Side-chain replacements in a nanobody against YdbP

The target is the thioredoxin-like protein YdbP from Sporolactobacillus: MKAIETAEEFKEVTGQPKTVIIKFETTWCPDCKRLNTYVDDIVKDFSFEWFSADRDKFPDLSEKYQVLGIPSLLAFRNGEKTAHLRADDKSPDEIREYLKTIEA

The starting nanobody, numbered sequentially rather than by an antibody scheme: QVQLQESGGGLVQPGGSLRLSCAASGSIGRILLMGWYRQTPGNQRELVATITSRGRITYADSLKGRFTISRENAENTVYLQMNSLKPEDTAIYYCKYIILNRNLDVDFYWGQGTQVTVSS

Computed backbone of the complex, before any changes:
Amino acid sequence: MKAIETAEEFKEVTGQPKTVIIKFETTWCPDCKRLNTYVDDIVKDFSFEWFSADRDKFPDLSEKYQVLGIPSLLAFRNGEKTAHLRADDKSPDEIREYLKTIEA
Amino acid sequence: QVQLQESGGGLVQPGGSLRLSCAASGSIGRILLMGWYRQTPGNQRELVATITSRGRITYADSLKGRFTISRENAENTVYLQMNSLKPEDTAIYYCKYIILNRNLDVDFYWGQGTQVTVSS
């Protein structure tokens, strides 16, 4: 999963006319580490483009999109957030259920 | 907030049929997914069927062909038609809704459950 390195890159990837999933996380977060043990299997099952963003690196983005908990899985299309899942307490099956509700 | 009410459970003979329903009420945002799960004593809840707002349907492999999920959008209601019932279908059946709230947060809601008993 490619990490977002700049705010300009974030605007570019989230501005597409198709859905992009942004995984907001940090390197120190235990729930983020747990998610990362299985998230690649989930990514393979869906056609979305995925990126990660470090919440601490992008405080303005995290505030703008109300990323209060981590990990969080946000859907973007045409520069707009369209859905937001707080994933710290979700099972792999629950995350798959969320993704099934998202328009590609 | 959101309240889910299941109905249609009960006692039925093997080979019989039941139709479960689950209605959502309260401060409902946009419904994204409706579904049914079941649980036997000592086991985890297991998937039975789901249907998304766009019509994507999923069934547990072992139940395919005997159970049919459907919905009524005008009434925020999901149904489970259960045919050819077997004693191993005996369980508490729970409905589940996934709802997109006004803040674009996605939340999961469960019903209280309805007992289905299949016995001769």

Every structure and outcome here is a computed prediction, and none rests on a measurement.

Step 1. What does p.Val106Ile, in the binder's CDR3, do to the starting design?

Prediction: The variant ranks far worse. Val106 forms a main-chain hydrogen bond with the backbone of target His84 and rests against target Tyr98. With isoleucine, the binder cannot be placed reliably, so this site may have little room for extra bulk. The starting sequence remains the working design.

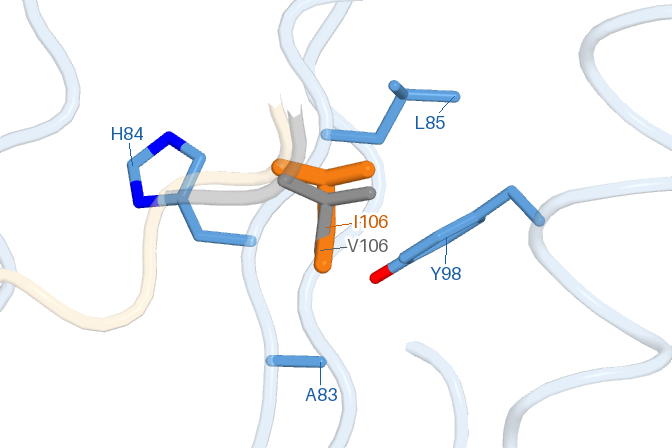
The p.Val106Ile site, with the old side chain in gray, the new one in orange, and target Ala83, His84, Leu85 and Tyr98 in blue. Throughout, dashed lines are the polar contacts of just the one model drawn; the discussion ignores those that don't recur across predictions.

Step 2. How does p.Thr52Trp, in CDR2, compare with the working design?

Prediction: It is a predicted loss and is dropped. Thr52 only grazes target Lys100, whereas tryptophan lies against it, but binder Leu33 loses its contact with target Thr101. The large ring may make its own contact at the expense of the fit nearby.

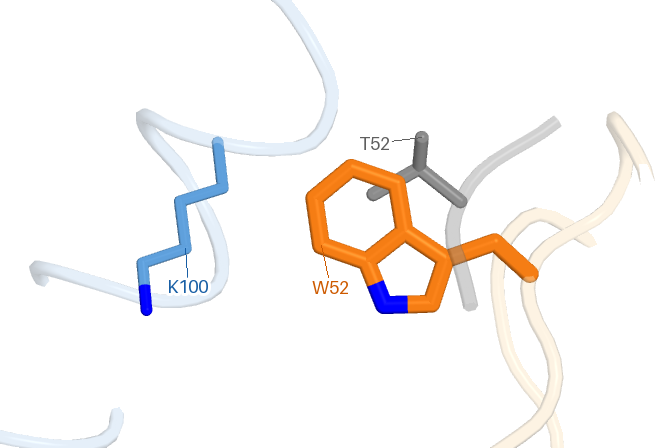
The p.Thr52Trp replacement beside target Lys100.

Step 3. What follows from p.Phe108Asn in CDR3?

Prediction: A large predicted loss follows, so Phe108 stays. Its ring lies against target Lys90 and Glu94, whose charged tips sit on hydrocarbon stems. A small, polar asparagine probably cannot cover that surface, and no dependable binding arrangement emerges.

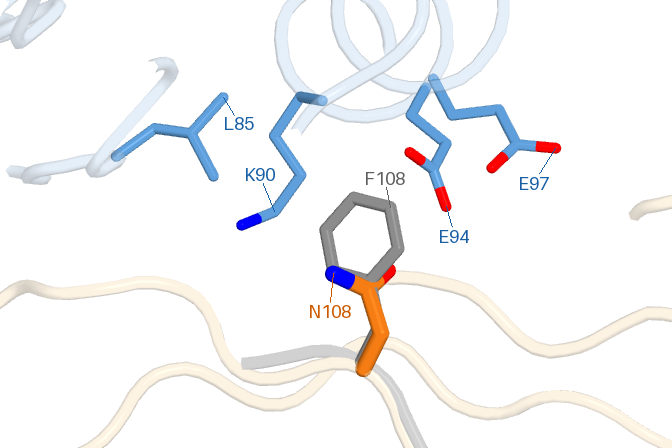
The p.Phe108Asn variant laid onto the earlier design's pose, with target Leu85, Lys90, Glu94 and Glu97.

Step 4. How does the binder fare with p.Leu32Lys + p.Phe108Lys, in CDR1 and CDR3?

Prediction: It ranks far worse, and neither replacement is kept. Leu32 had touched target Thr101, and Phe108 target Lys90 and Glu94. With both made lysine, the binder's placement is uncertain. Positive charge seems a poor substitute for nonpolar contact, even near glutamates, although the two effects cannot be separated.

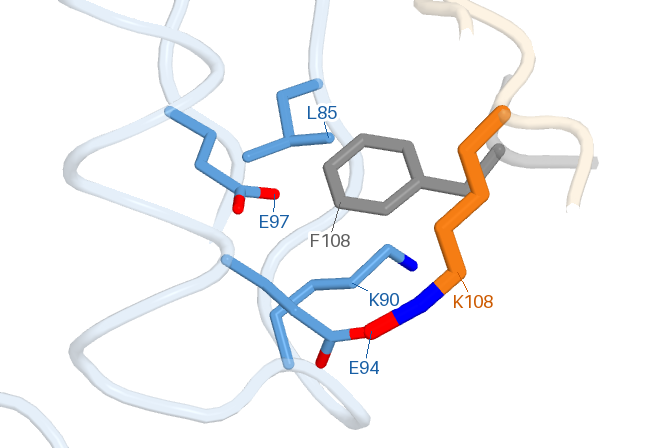
The p.Phe108Lys replacement among target Leu85, Lys90, Glu94 and Glu97.

Step 5. What is the effect of p.Val106His in CDR3?

Prediction: It is predicted to be harmful, though less so than isoleucine. The model settles on no clear pose, leaving the fate of valine's contacts with target His84 and Tyr98 unknown. Both alternatives are larger than valine, which suggests a snug site, but size alone does not explain their order. Val106 stays.

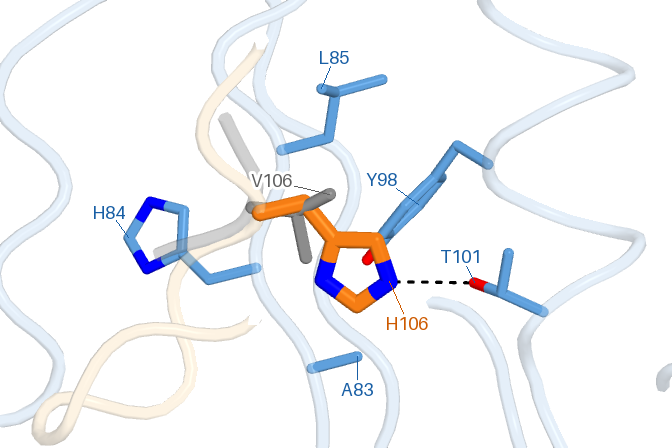
The p.Val106His site with target Ala83, His84, Leu85, Tyr98 and Thr101.

Step 6. Where does p.Thr50His + p.Lys96Gln, in CDR2 and CDR3, rank?

Prediction: The pair ranks worse and is set aside. Thr50 had no lasting contact, while histidine hydrogen-bonds to target Glu97 and presses against it and target Lys100. Position 96 trades its salt bridge with target Glu97 for a faint touch on target Glu94, and binder Leu100 parts from target Ala83. The new contacts apparently do not cover the costs, but neither replacement can be blamed alone.

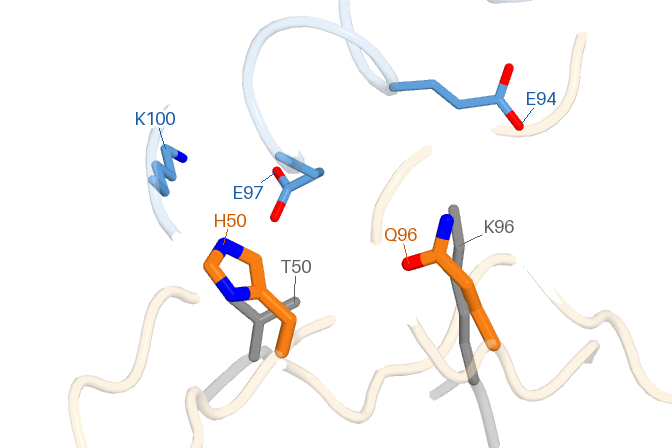
The p.Thr50His + p.Lys96Gln pair with target Glu94, Glu97 and Lys100.

Step 7. What happens when p.Phe108His exchanges one ring for another in CDR3?

Prediction: The change is predicted to destabilize the complex greatly and is discarded. Where phenylalanine covered target Lys90 and Glu94, histidine yields no trustworthy pose. Together with asparagine and lysine, this suggests that the site needs a large nonpolar surface, which a smaller, polar ring does not supply.

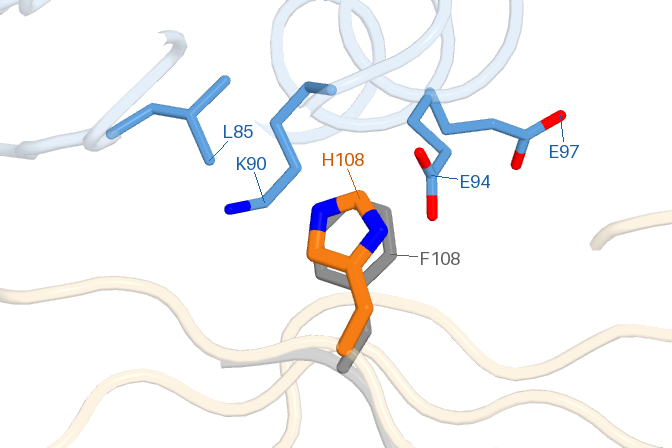
The p.Phe108His site with target Leu85, Lys90, Glu94 and Glu97.

Step 8. How does the complex respond to p.Leu100Tyr in CDR3?

Prediction: The predicted loss is large, and the working design is unchanged. Binder Leu100 sits against Ala83 on a target strand. The tyrosine variant has no reliable placement, perhaps because its long, rigid ring is hard to fit beside that strand.

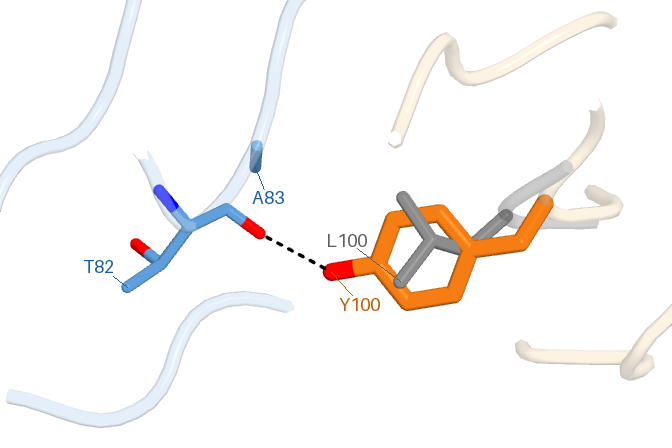
The p.Leu100Tyr replacement next to target Thr82 and Ala83.

Step 9. What comes of p.Ile98Leu + p.Leu100Gln, both in CDR3?

Prediction: The pair ranks better and enters the working design. Binder residue 98 shifts its contact from target Glu97 to target Tyr98, an aromatic partner suited to leucine. Residue 100 exchanges contact with target Ala83 for a hydrogen bond to the backbone of target Thr82. Elsewhere, binder Leu33 and Phe108 now reach target Glu97, and binder Asp107 forms a salt bridge with target Lys90. This step alone cannot divide the credit.

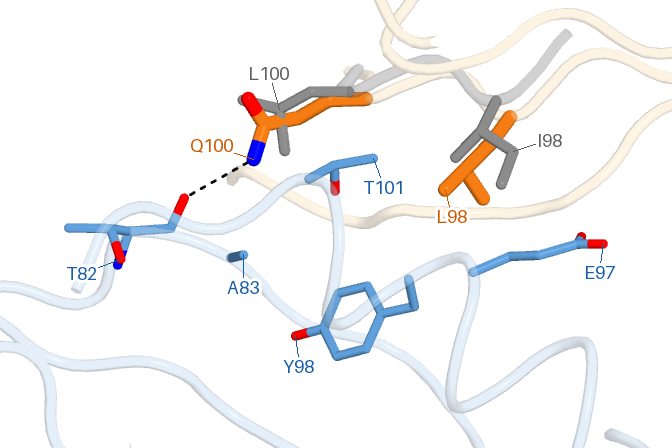
The p.Ile98Leu + p.Leu100Gln pair with target Thr82, Ala83, Glu97, Tyr98 and Thr101.

Step 10. What does p.Arg54Trp + p.Gln100Thr, in CDR2 and CDR3, do to this working design?

Prediction: It is predicted to be very harmful and is not adopted. Arg54 had a salt bridge with target Glu103, whereas tryptophan leans on target Lys100 and Thr101. Threonine, shorter than glutamine, loses the bond to target Thr82 and finds no steady partner. Binder Arg56 and Leu98 also lose contact with target Lys100 and Tyr98, respectively. Either replacement, or both, could be responsible.

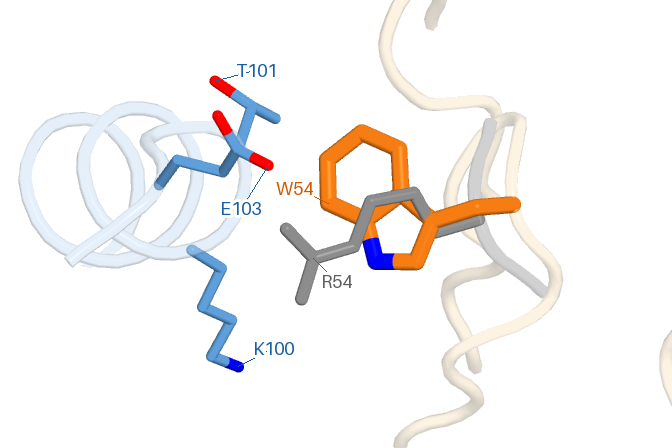
The p.Arg54Trp replacement with target Lys100, Thr101 and Glu103.

Step 11. How does p.Leu33Ser, in CDR1, compare?

Prediction: It is a predicted gain and is carried forward. Leucine touched target Glu97 and Thr101, while serine stays against Glu97 and hydrogen-bonds to it. Binder Tyr37, Leu47 and Thr50 gain contacts with target Glu94, Asp93 and Glu97, respectively, although binder Arg54 loses its salt bridge with target Glu103. A hydroxyl suits the carboxylate, and the smaller side chain may let the framework settle closer to the target helix.

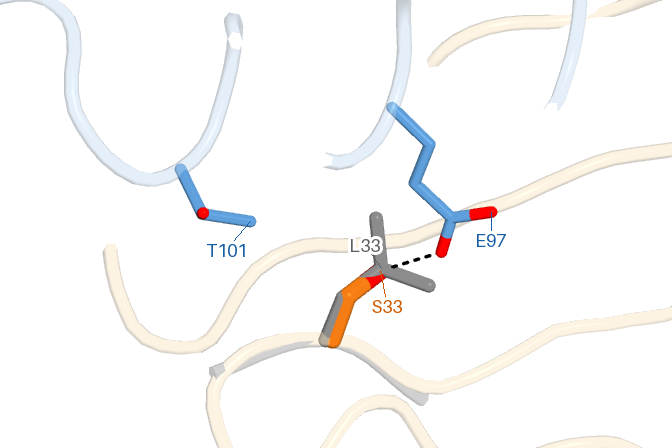
The p.Leu33Ser site with target Glu97 and Thr101.

Step 12. What results from reversing a CDR3 charge with p.Lys96Asp?

Prediction: The reversal is predicted to stabilize the complex and joins the working design. Lysine's salt bridge with target Glu97 gives way to two negative charges close together. Salt bridges from binder Arg56 to target Glu103 and from binder Asp107 to target Lys90 also disappear, while framework Trp110 gains contact with target Glu94. These contacts do not readily explain the gain.

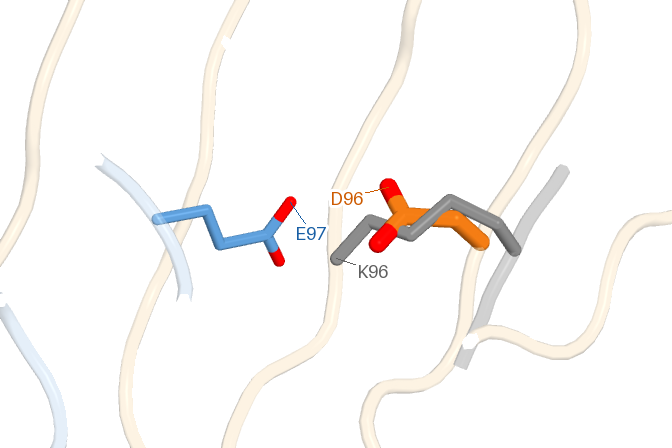
The p.Lys96Asp replacement near target Glu97.

Step 13. What if p.Leu98Ile restores the original residue at this CDR3 position?

Prediction: The design ranks far worse, so Leu98 stays. Both isomers touch target Glu97, but isoleucine meets target Thr101 in place of target Tyr98. Leucine branches farther from the backbone, which probably helps it reach the ring. This isolates the value of Leu98, at least in the current design.

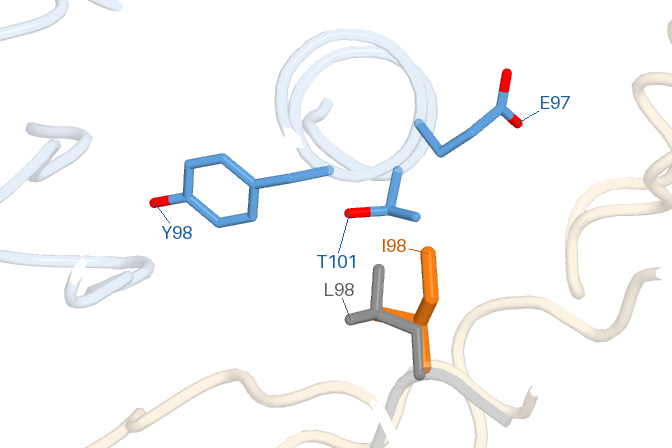
The p.Leu98Ile site with target Glu97, Tyr98 and Thr101.

Step 14. How does p.Ser33Arg fare in CDR1?

Prediction: It brings a large predicted loss, and Ser33 is retained. Arginine replaces serine's hydrogen bond to target Glu97 with a salt bridge, and binder Asp107 again pairs with target Lys90. However, framework Tyr37 loses its hold on target Glu94 and Glu97, and the backbone of binder Leu47 loses a hydrogen bond to target Asp93. As with leucine, a larger residue here may keep the framework away from the helix.

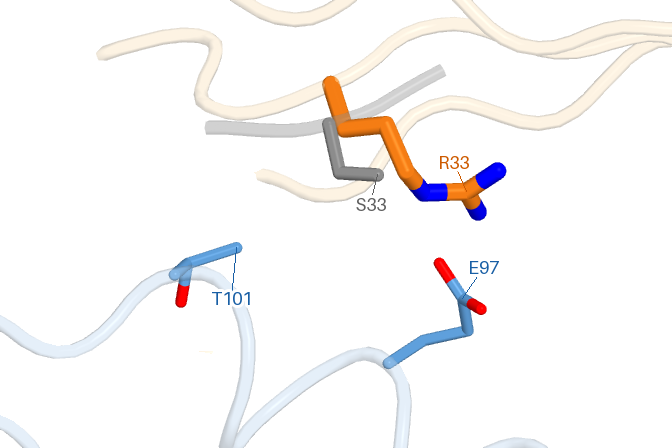
The p.Ser33Arg replacement beside target Glu97 and Thr101.

Step 15. What is the outcome of p.Thr52His + p.Leu104Ile, in CDR2 and CDR3?

Prediction: Together they are predicted to destabilize the complex strongly, and both are dropped. Residue 52 moves from target Lys100 to Thr101. Residue 104 keeps its main-chain bond with target His84, but its contacts slide from target Lys81 and Thr82 to Thr82 and Ala83. Binder Asp107 regains its salt bridge with target Lys90. A poorer fit at either replaced site could account for the loss.

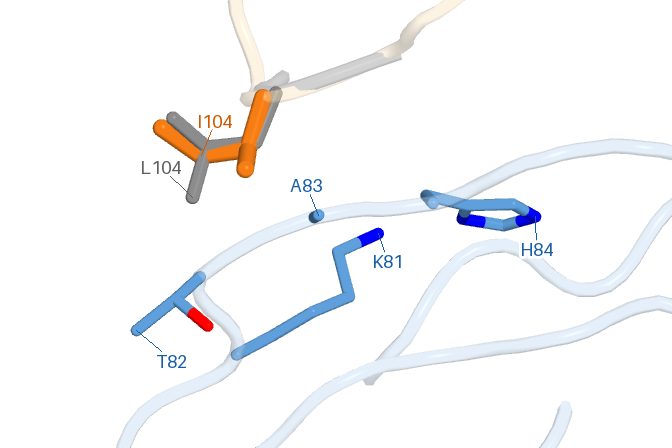
The p.Leu104Ile replacement along target Lys81, Thr82, Ala83 and His84.

Step 16. Where does p.Leu98Gln, in CDR3, rank?

Prediction: It ranks far worse and is not kept. Leucine's contacts with target Glu97 and Tyr98 vanish as the binder adopts another pose, in which glutamine touches target Leu68 and hydrogen-bonds to target Arg86 and the backbone of target Gln66. A polar amide seems ill suited to the site that leucine fills.

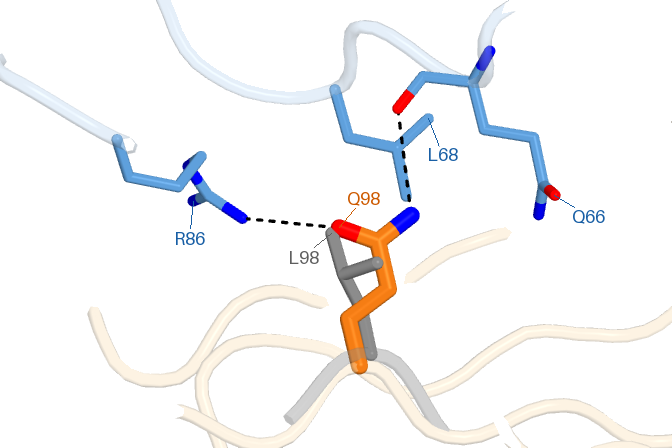
The p.Leu98Gln site with target Gln66, Leu68 and Arg86, the old binder laid onto the new pose.

The best design carries p.Leu33Ser + p.Lys96Asp + p.Ile98Leu + p.Leu100Gln. It ranks far better than the start, and its interface is predicted with confidence.

Its sequence is: QVQLQESGGGLVQPGGSLRLSCAASGSIGRILSMGWYRQTPGNQRELVATITSRGRITYADSLKGRFTISRENAENTVYLQMNSLKPEDTAIYYCDYLIQNRNLDVDFYWGQGTQVTVSS

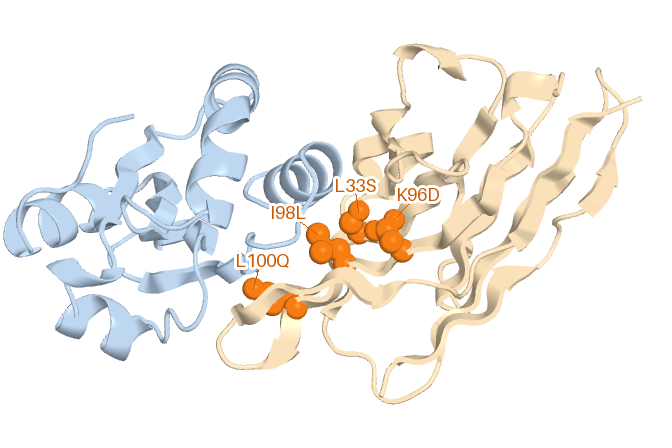
The whole final complex, with the target in pale blue, the binder in pale orange and the side chains that differ from the start as orange spheres.

The predictions favor a binder whose CDR3 follows the target strand from Lys81 to Leu85 and covers the neighboring helix with well-fitted nonpolar side chains. Binder Leu104 and Val106 bond to the backbone of target His84, Val106 and Leu98 meet target Tyr98, and Phe108 spreads over target Leu85, Lys90, Glu94 and Glu97. Binder Gln100 adds a bond to the backbone of target Thr82, though it is never tested alone.

Around target Glu97, the predictions favor neutral hydrogen-bond donors, namely a small serine at binder position 33 and framework Tyr37. They also prefer aspartate to lysine at binder position 96, for unclear reasons. They disfavor bulk at binder positions 33 and 106, tryptophan at 52, tyrosine at 100, isoleucine or glutamine at 98, and polar residues at 108. Although the target helix is acidic, a salt bridge to it is no guarantee of a predicted gain.